A binder for this site on an amine oxidase from Pseudogymnoascus must fit a chemically mixed surface, where methionine and aromatic side chains lie among hydroxyl groups and charges. Burying the nonpolar groups is favorable, but polar groups that lose their water need new partners.

Target sequence: MSNNVYKIKYTISMPDPDMPSPRYHNVIFVQTQADGDGMIHHVTGDITSGMRYDTKPGKRPEVSDTFFAKEFLGTIKATDYPHEMNRVLEAQPPPPKQKHFNIATMKTEQMKPDGSFYKPGEARPPMIKCTEWTVNWIYRKPLTGDRALQSLVNVLSCWITTVDLLYCGLSRHDLHHDQLLISANNPPTCYK

The starting minibinder has 64 residues, forming a tyrosine-rich N-terminal loop and two helices: DDDFYNYYYYGAMAEIRAQERALRKLKRQLKRAGGKDKRLRRLYRRLKKLIRKWKRKYAPYLYQ

This is the structural model for those sequences.
């Protein structure tokens, strides 16, 4: 028995002042019910306090007013869910505290790891939030450096994700993209 | 039901919470100074005013 695993994007109502637009809230969603309900796996909180890994029950994502996109990542065996999945995700450090309220300026400002603020004109790193953490989970990552992400989620439907982009109105750009799309066995088609 | 549904507030709420934490810190510092530090007292009043302004601006989202 296996559970479908998705990456879900939800819209945000205001532009994020810390990030280039557009931004979405990204979560990993594991379907646990036939009706499409399941469990949300994400980082929550904010970068003024530091974020944390958390899970919660969630309804089928498409019913949300803020639903933007659903990407099928593959399946996970019931024997690996939820404990092994949580172990792998918890091994990835959540986005740390990156901003602090500066009483001298009356503004919440990006801070250095040592707790001091950047000087005017000083170069500063881009901030990291849920999108960056979630993308790291999907790709092989240096911190865990392991194959657990690849071994937990069966990627047989990687082909289906490519076909979903085609059917969801994303157009092909050129022949080189088509050549990359056809590199495996003919997977089944699914729609979002 | 939703961090995502509430993401609009989430940014504004994070700012308000950061301001409130700073206000509590100022209050403790002012108490340690016996309430006599004019600079800390002025900062405390400014920060209280700032928090009121932010809460008023985002009021429609705070009570949903």
């Amino acid at each position: 028995m296996s559970n479908n695993v998705y990456k879900i994007k939800y819209t945000i109502s205001m532009p994020d002042p810390d990030m280039p637009s557009p931004r979405y809230h990204n979560v990993i969603f594991v379907q646990t019910q036939a009706d499409g309900d399941g469990m949300i796996h994400h980082v929550t909180g904010d970068i003024t306090s530091g974020m944390r890994y958390d899970t919660k029950p969630g309804k089928r994502p498409e019913v949300s007013d803020t639903f933007f996109a659903k990407e099928f990542l593959g399946t996970i065996k019931a024997t690996d869910y939820p404990h092994e999945m949580n172990r792998v995700l918890e091994a990835q450090p959540p986005p740390p505290k990156q901003k602090h309220f500066n009483i001298a300026t009356m503004k919440t400002e990006q801070m250095k790891p040592d707790g001091s603020f950047y000087k005017p004109g000083e170069a500063r790193p881009p901030m990291i939030k849920c999108t960056e953490w979630t993308v790291n989970w999907i790709y092989r990552k240096p911190l865990t450096g392991d194959r657990a992400l690849q071994s937990l989620v069966n990627v047989l439907s990687c082909w289906i994700t490519t076909v979903d982009l085609l059917y969801c109105g994303l157009s092909r750009h050129d022949l080189h993209h088509d050549q990359l799309l056809i590199s495996a066995n003919n997977p089944p088609t699914c729609y979002k | 039901d939703d961090d995502f549904y509430n993401y609009y507030y989430y940014g504004a709420m994070a700012e308000i919470r950061a301001q409130e934490r700073a206000l509590r810190k100022l209050k403790r510092q002012l108490k340690r100074a016996g309430g006599k530090d004019k600079r800390l007292r002025r900062l405390y009043r400014r920060l209280k005013k700032l928090i009121r302004k932010w809460k008023r601006k985002y009021a429609p989202y705070l009570y949903q």

All structures here are modeled, so every effect on binding is a prediction. Each trial mutates the binder and is compared with the parent, the best design so far.

## Trial 1: Tyr8Phe and Glu15Gln

Loop residue Tyr8 rests against target Met14, while Glu15, in the first helix, hydrogen-bonds to target Thr108. With Tyr8Phe and Glu15Gln, the ranking is essentially unchanged and the parent stays. Phe8 reaches more of the target, including Ile12 and Pro17, and Gln15 bonds to target Asp18 as well as Thr108. Extra contacts evidently need not improve a design.

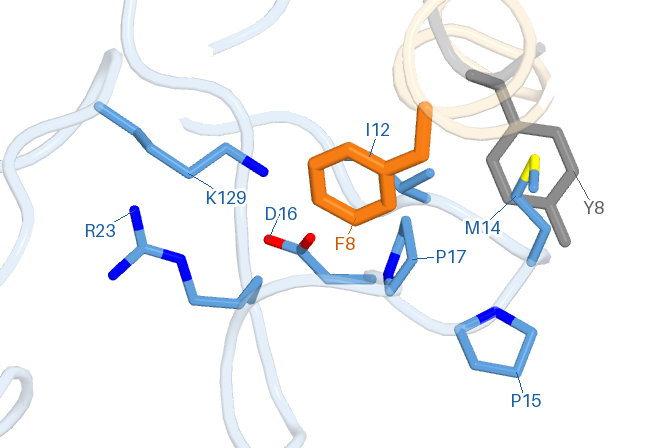
Tyr8Phe near target Ile12, Met14 and Pro17, with the old binder laid onto the new pose; old side chains are gray, new ones orange and target residues blue. Here and below, any dashes link polar atoms that lie close in one sampled model; only those that persist from model to model count as bonds in the text.

## Trial 2: Asp3Asn and Tyr7Met

Asp3Asn and Tyr7Met alter loop residues that graze target Lys56 and lie against target Ile12, respectively. The variant ranks level with the parent and is set aside. Asn3 has no lasting partner and Met7 moves to target His25, suggesting an adaptable loop.

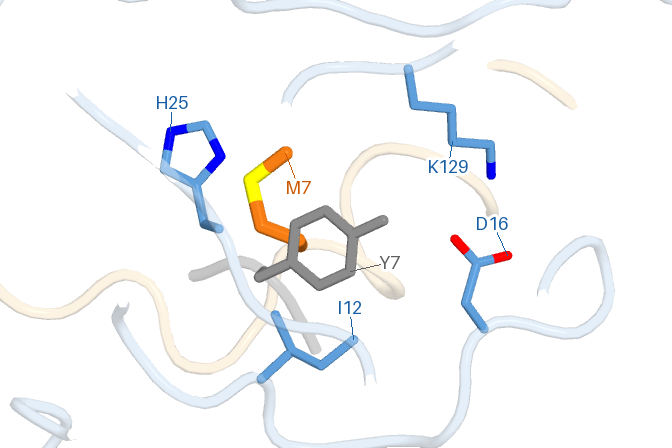
Tyr7Met with target Ile12 and His25.

## Trial 3: Glu15Val and Gln19Phe

Glu15Val replaces the partner of target Thr108, and Gln19Phe a first-helix residue lying on target Phe101. The design ranks far lower. No reliable pose emerges, so the cause is uncertain; branched valine may strain the helix, or the new ring may crowd Phe101.

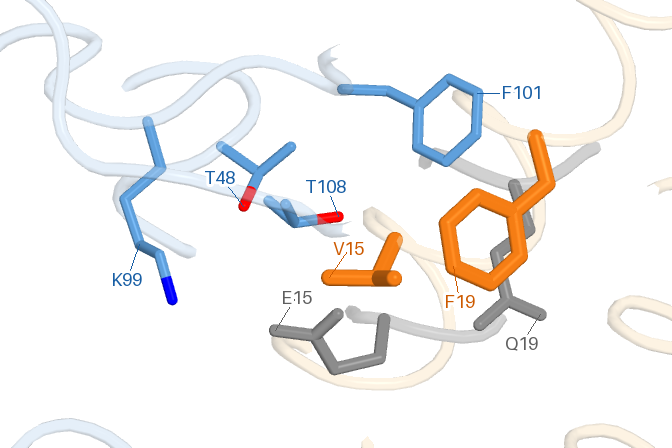
Glu15Val and Gln19Phe with target Phe101 and Thr108.

## Trial 4: Leu43Ile and Leu50Ala

In the second helix, Leu43 meets target Ile103, and Leu50 covers target Phe101 and Met106. Leu43Ile with Leu50Ala ranks much lower. Ile43 keeps its partner, but Ala50 loses both and the binder shifts. Lost nonpolar contact at position 50 is the likelier cause.

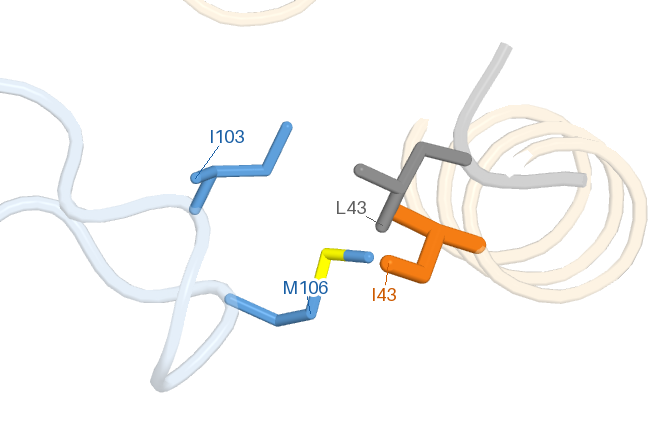
Leu43Ile with target Ile103 and Met106.

## Trial 5: Glu15Ser and Pro60Glu

Glu15Ser shortens the side chain bonded to target Thr108, while Pro60Glu changes a second-helix residue with no stable target contact. The ranking falls steeply. Ser15 keeps the hydrogen bond and Glu60 finds no partner, but the pose moves, and binder Phe4 leaves target Tyr10, His25 and Val27. Either mutation could underlie this rearrangement.

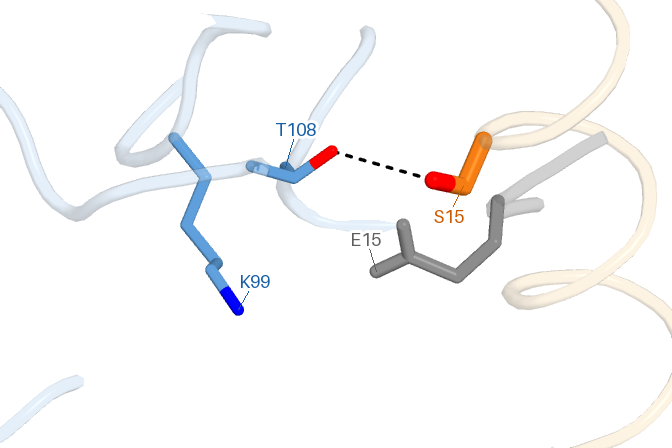
Glu15Ser with target Lys99 and Thr108.

## Trial 6: Phe4Tyr and Tyr9Asp

Loop residue Phe4 nestles among target Tyr10, His25, Val27, Ile40 and His42, whereas Tyr9 has no steady partner. Carrying Phe4Tyr and Tyr9Asp, the design ranks higher and becomes the parent. Tyr4 only brushes target Lys56, and Asp9 makes no lasting contact. The binder resettles, bringing its Tyr7, Ala12 and Ala18 against target His42, Met14 and Thr48, respectively. The gain may come from this new seating, though neither mutation can be credited alone.

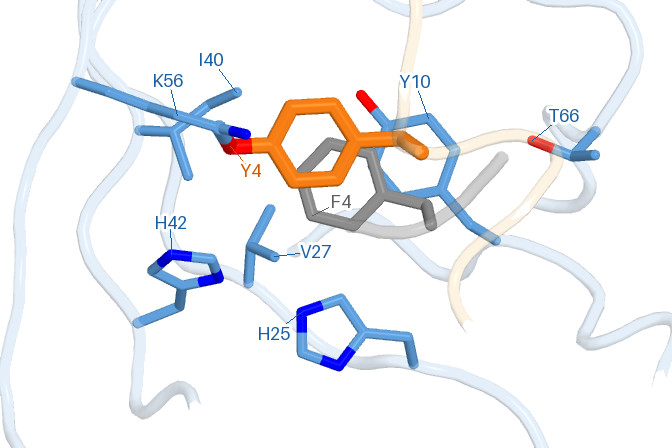
Phe4Tyr with target His25, His42 and Lys56.

## Trial 7: Leu47Ala and Trp54Arg

Leu47Ala and Trp54Arg both affect the second helix, where Leu47 spans target Phe101 and Met106 and Trp54 skims target Pro17. This pair ranks far below the parent. Ala47 reaches only Met106, Arg54 has no steady partner, and binder Glu15 loses its bond to target Thr108. Uncovering Phe101 is a plausible cost, although losing tryptophan could also unsettle the binder's fold.

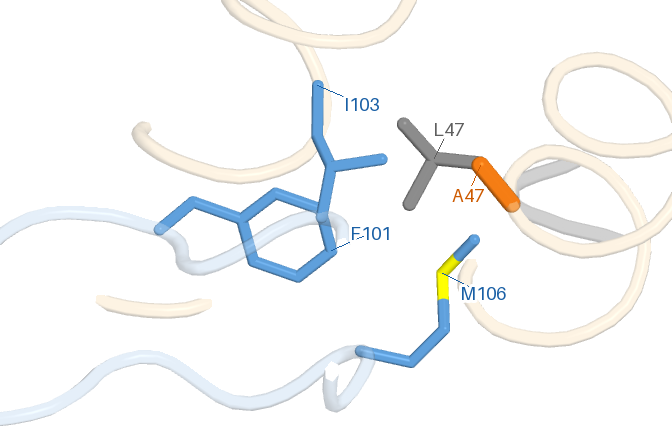
Leu47Ala with target Phe101 and Met106.

## Trial 8: Tyr10Asp and Tyr58Phe

The binder's loop residue Tyr10 contacts target Met51, and second-helix Tyr58 lies over target Met14 and Pro15. Tyr10Asp with Tyr58Phe leaves the ranking about where it was, so neither is kept. Asp10 forms a salt bridge with target Lys129, and Phe58 retains Met14. The nearby target Asp46 and contacts lost elsewhere may offset the new ion pair.

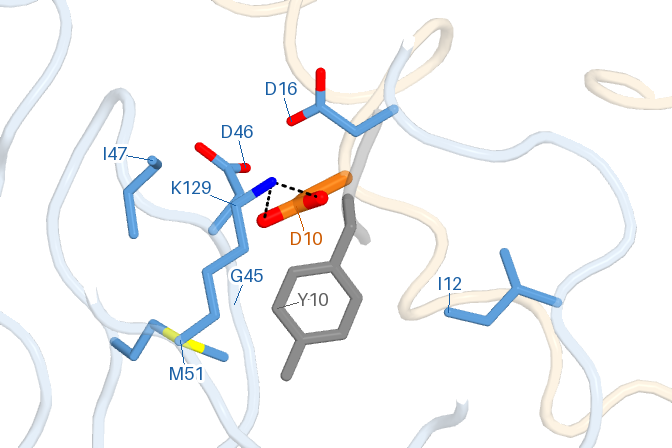
Tyr10Asp with target Asp46, Met51 and Lys129.

## Trial 9: Asp2Ser and Ala22Asp

Asp2Ser changes a loop residue at the fringe of target Ser64 and Asp65, and Ala22Asp a first-helix residue against target Phe101. The result ranks far lower, with no trustworthy pose. Position 22 is the stronger suspect, since a carboxylate pressed onto an aromatic face sheds water without compensation.

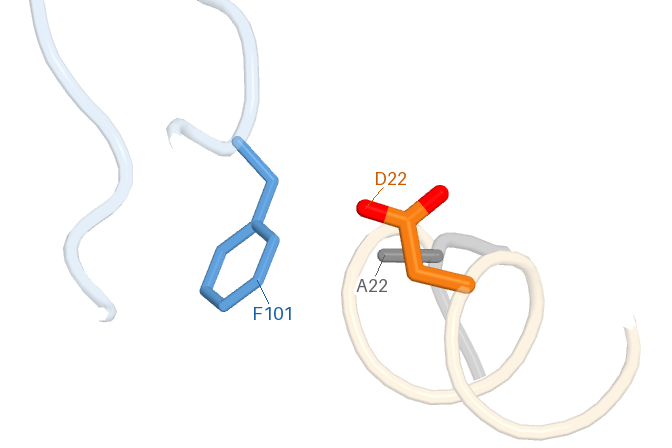
Ala22Asp with target Phe101.

## Trial 10: Asp1Glu and Ala12Thr

Asp1 has no regular partner, while first-helix Ala12 touches target Met14 and shares a backbone hydrogen bond with target Pro15. Asp1Glu and Ala12Thr make no clear difference to the ranking, and the parent stands. Glu1 stays free, and Thr12 keeps Met14 but loses the backbone bond. Gains and losses elsewhere appear to balance.

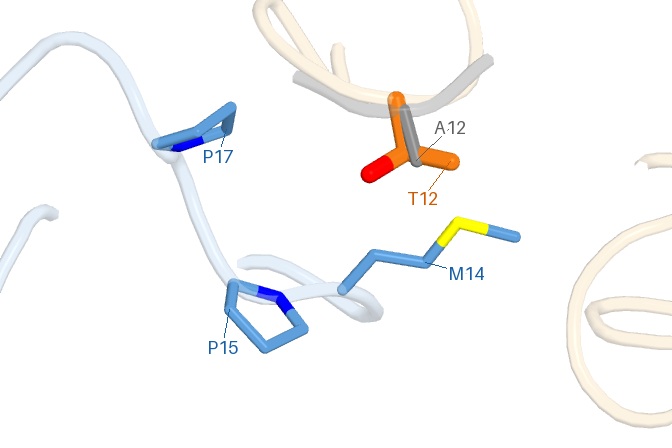
Ala12Thr with target Met14, Pro15 and Pro17.

## Trial 11: Glu15Lys and Leu47Ile

In this parent, Glu15 pairs with target Lys99, bonds to Thr108 and sits near the like-charged Asp18; Leu47 covers target Phe101 and Met106. Glu15Lys with Leu47Ile ranks much lower. Without a credible pose, repulsion from Lys99 and a poor fit of branched isoleucine are only conjectures.

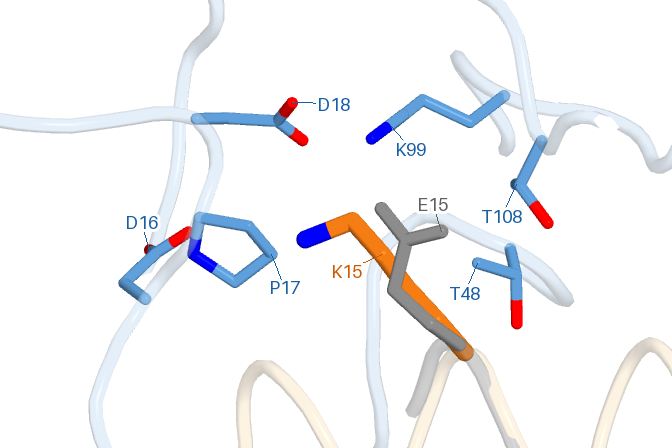
Glu15Lys near target Asp18, Lys99 and Thr108, with the variant laid onto the earlier design's pose.

## Trial 12: Leu50Phe and Leu62Phe

Leu50Phe and Leu62Phe enlarge second-helix residues, one on target Phe101 and Met106, the other just reaching target Met14. The variant ranks lower. Phe50 keeps both partners and Phe62 settles on Met14, so the contacts offer little explanation. Rigid rings may simply fit less well.

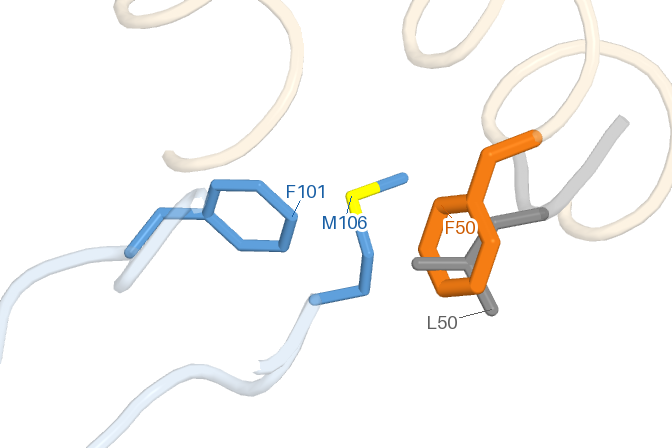
Leu50Phe with target Phe101 and Met106.

## Trial 13: Tyr10Asn and Glu15Ser

Tyr10Asn removes the ring on target Met51, and Glu15Ser the carboxylate among target Lys99, Thr108 and Asp18. Together they rank higher, giving a new parent. Asn10 hydrogen-bonds to the backbone of target Met14 and Pro15, while Ser15 makes only glancing contact. The backbones of binder Gly11 and Ala14 gain bonds to target Asp16 and Thr48, respectively.

Smaller side chains may let the start of the helix settle closer, and serine removes a charge near Asp18. Glu15Ser also appeared in trial 5, so its effect seems to depend on the accompanying changes.

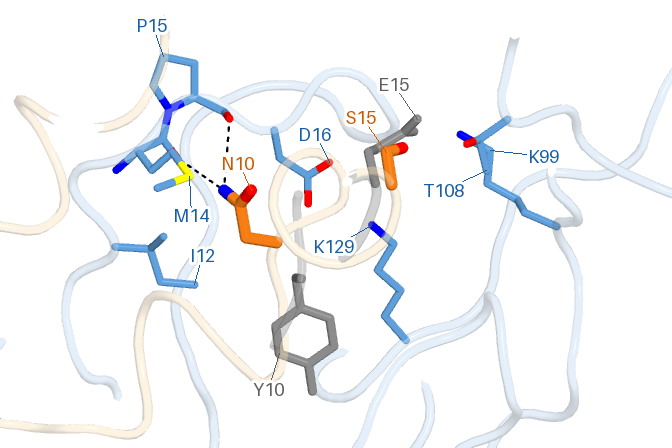
Tyr10Asn and Glu15Ser with target Met14, Pro15, Asp16 and Thr108.

## Trial 14: Asp3Tyr and Ala12Pro

Asp3 now forms a salt bridge with target Lys56, and Ala12 lightly touches target Met14, Pro15 and Pro17. With Asp3Tyr and Ala12Pro the ranking holds steady, and neither is adopted. Tyr3 meets target Tyr10 and Ile40, and Pro12 lies on Met14 and Pro17. This packing may merely repay the lost salt bridge and the lost bonds to target Pro15 and Asp16.

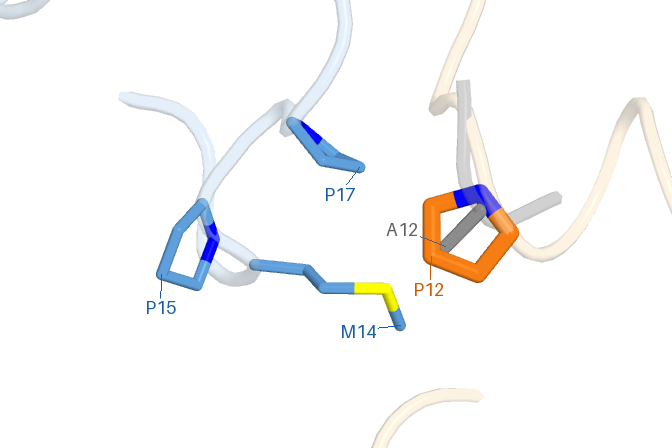
Ala12Pro with target Met14, Pro15 and Pro17.

## Trial 15: Arg21Tyr and Leu50Met

Arg21Tyr replaces a first-helix residue bonded to the side chain and backbone of target Thr48; Leu50Met again varies the contact with target Phe101 and Met106. The design ranks below the parent. Met50 keeps both partners, but Tyr21 has none, and binder Ala14 also loses its bond to Thr48. Releasing this threonine probably contributes, as may methionine's flexibility.

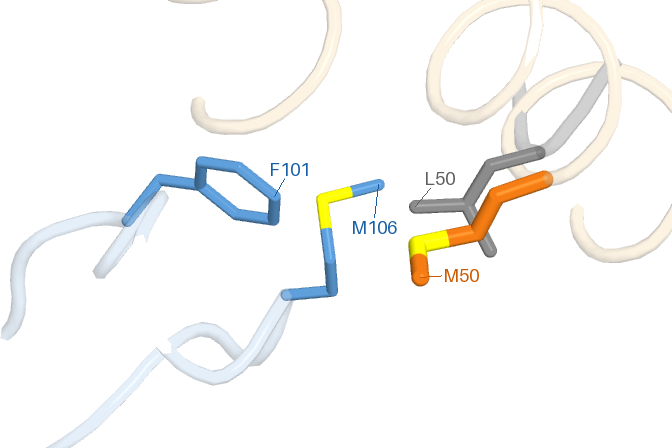
Leu50Met with target Phe101 and Met106.

## Trial 16: Gln19Trp and Leu50Tyr

Gln19 and Leu50 both lie on target Phe101, with Leu50 also on Met106. Gln19Trp and Leu50Tyr rank far lower. Trp19 keeps Phe101 and bonds to target Thr108, but Tyr50 retains only Met106. The two large rings may compete for limited room.

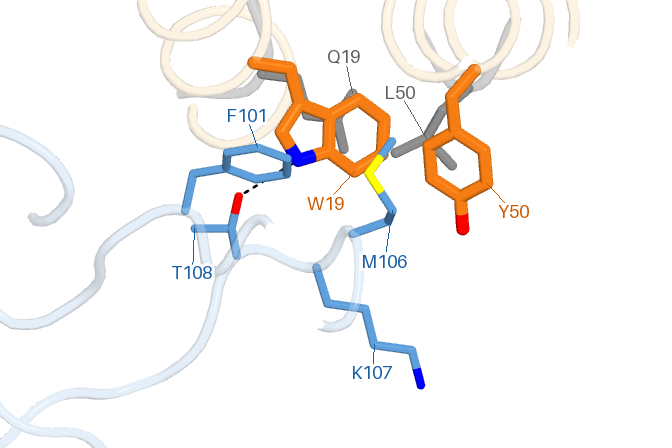
Gln19Trp and Leu50Tyr with target Phe101, Met106 and Thr108.

## The resulting design

The best design comes from trial 13. It carries Phe4Tyr, Tyr9Asp, Tyr10Asn and Glu15Ser, ranks higher than the start and has a confidently predicted interface.

Final sequence: DDDYYNYYDNGAMASIRAQERALRKLKRQLKRAGGKDKRLRRLYRRLKKLIRKWKRKYAPYLYQ

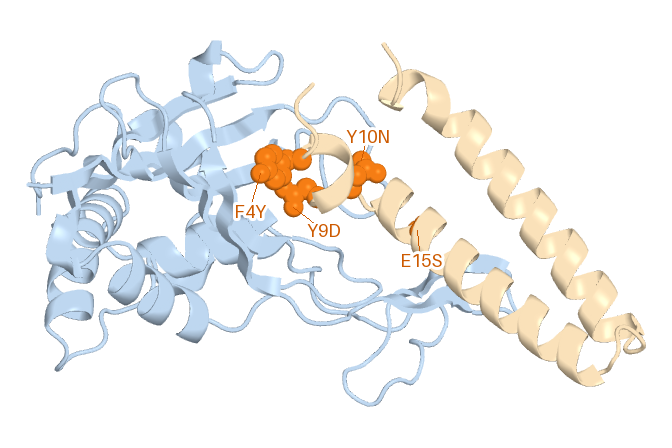
The whole final complex, with the target pale blue, the binder pale orange and side chains that differ from the start as orange spheres.

## What the target favors

Because mutations came in pairs, preferences at single positions remain inferences. The predictions favor covering target Phe101, Ile103 and Met106 with leucines at binder positions 43, 47 and 50, alongside Gln19 and a small, uncharged residue at 22. Every variant that altered position 19, 22, 47 or 50 ranked lower, which argues against cavities, large rings or buried charge there.

Elsewhere the models favor hydrogen bonding: binder Asn10 to the backbone of target Met14 and Pro15, and binder Arg21 to target Thr48, with a small Ser15 nearby. Valine and lysine at 15 appear only in much poorer variants. In the final model, binder Tyr4 meets target His42 and Lys56, Asp9 bonds to target His25, Arg17 pairs with target Asp46, and Tyr58 and Tyr61 cover target Met14. Binder positions 1, 3 and 12 seem tolerant, and adding contacts is not by itself predicted to strengthen binding.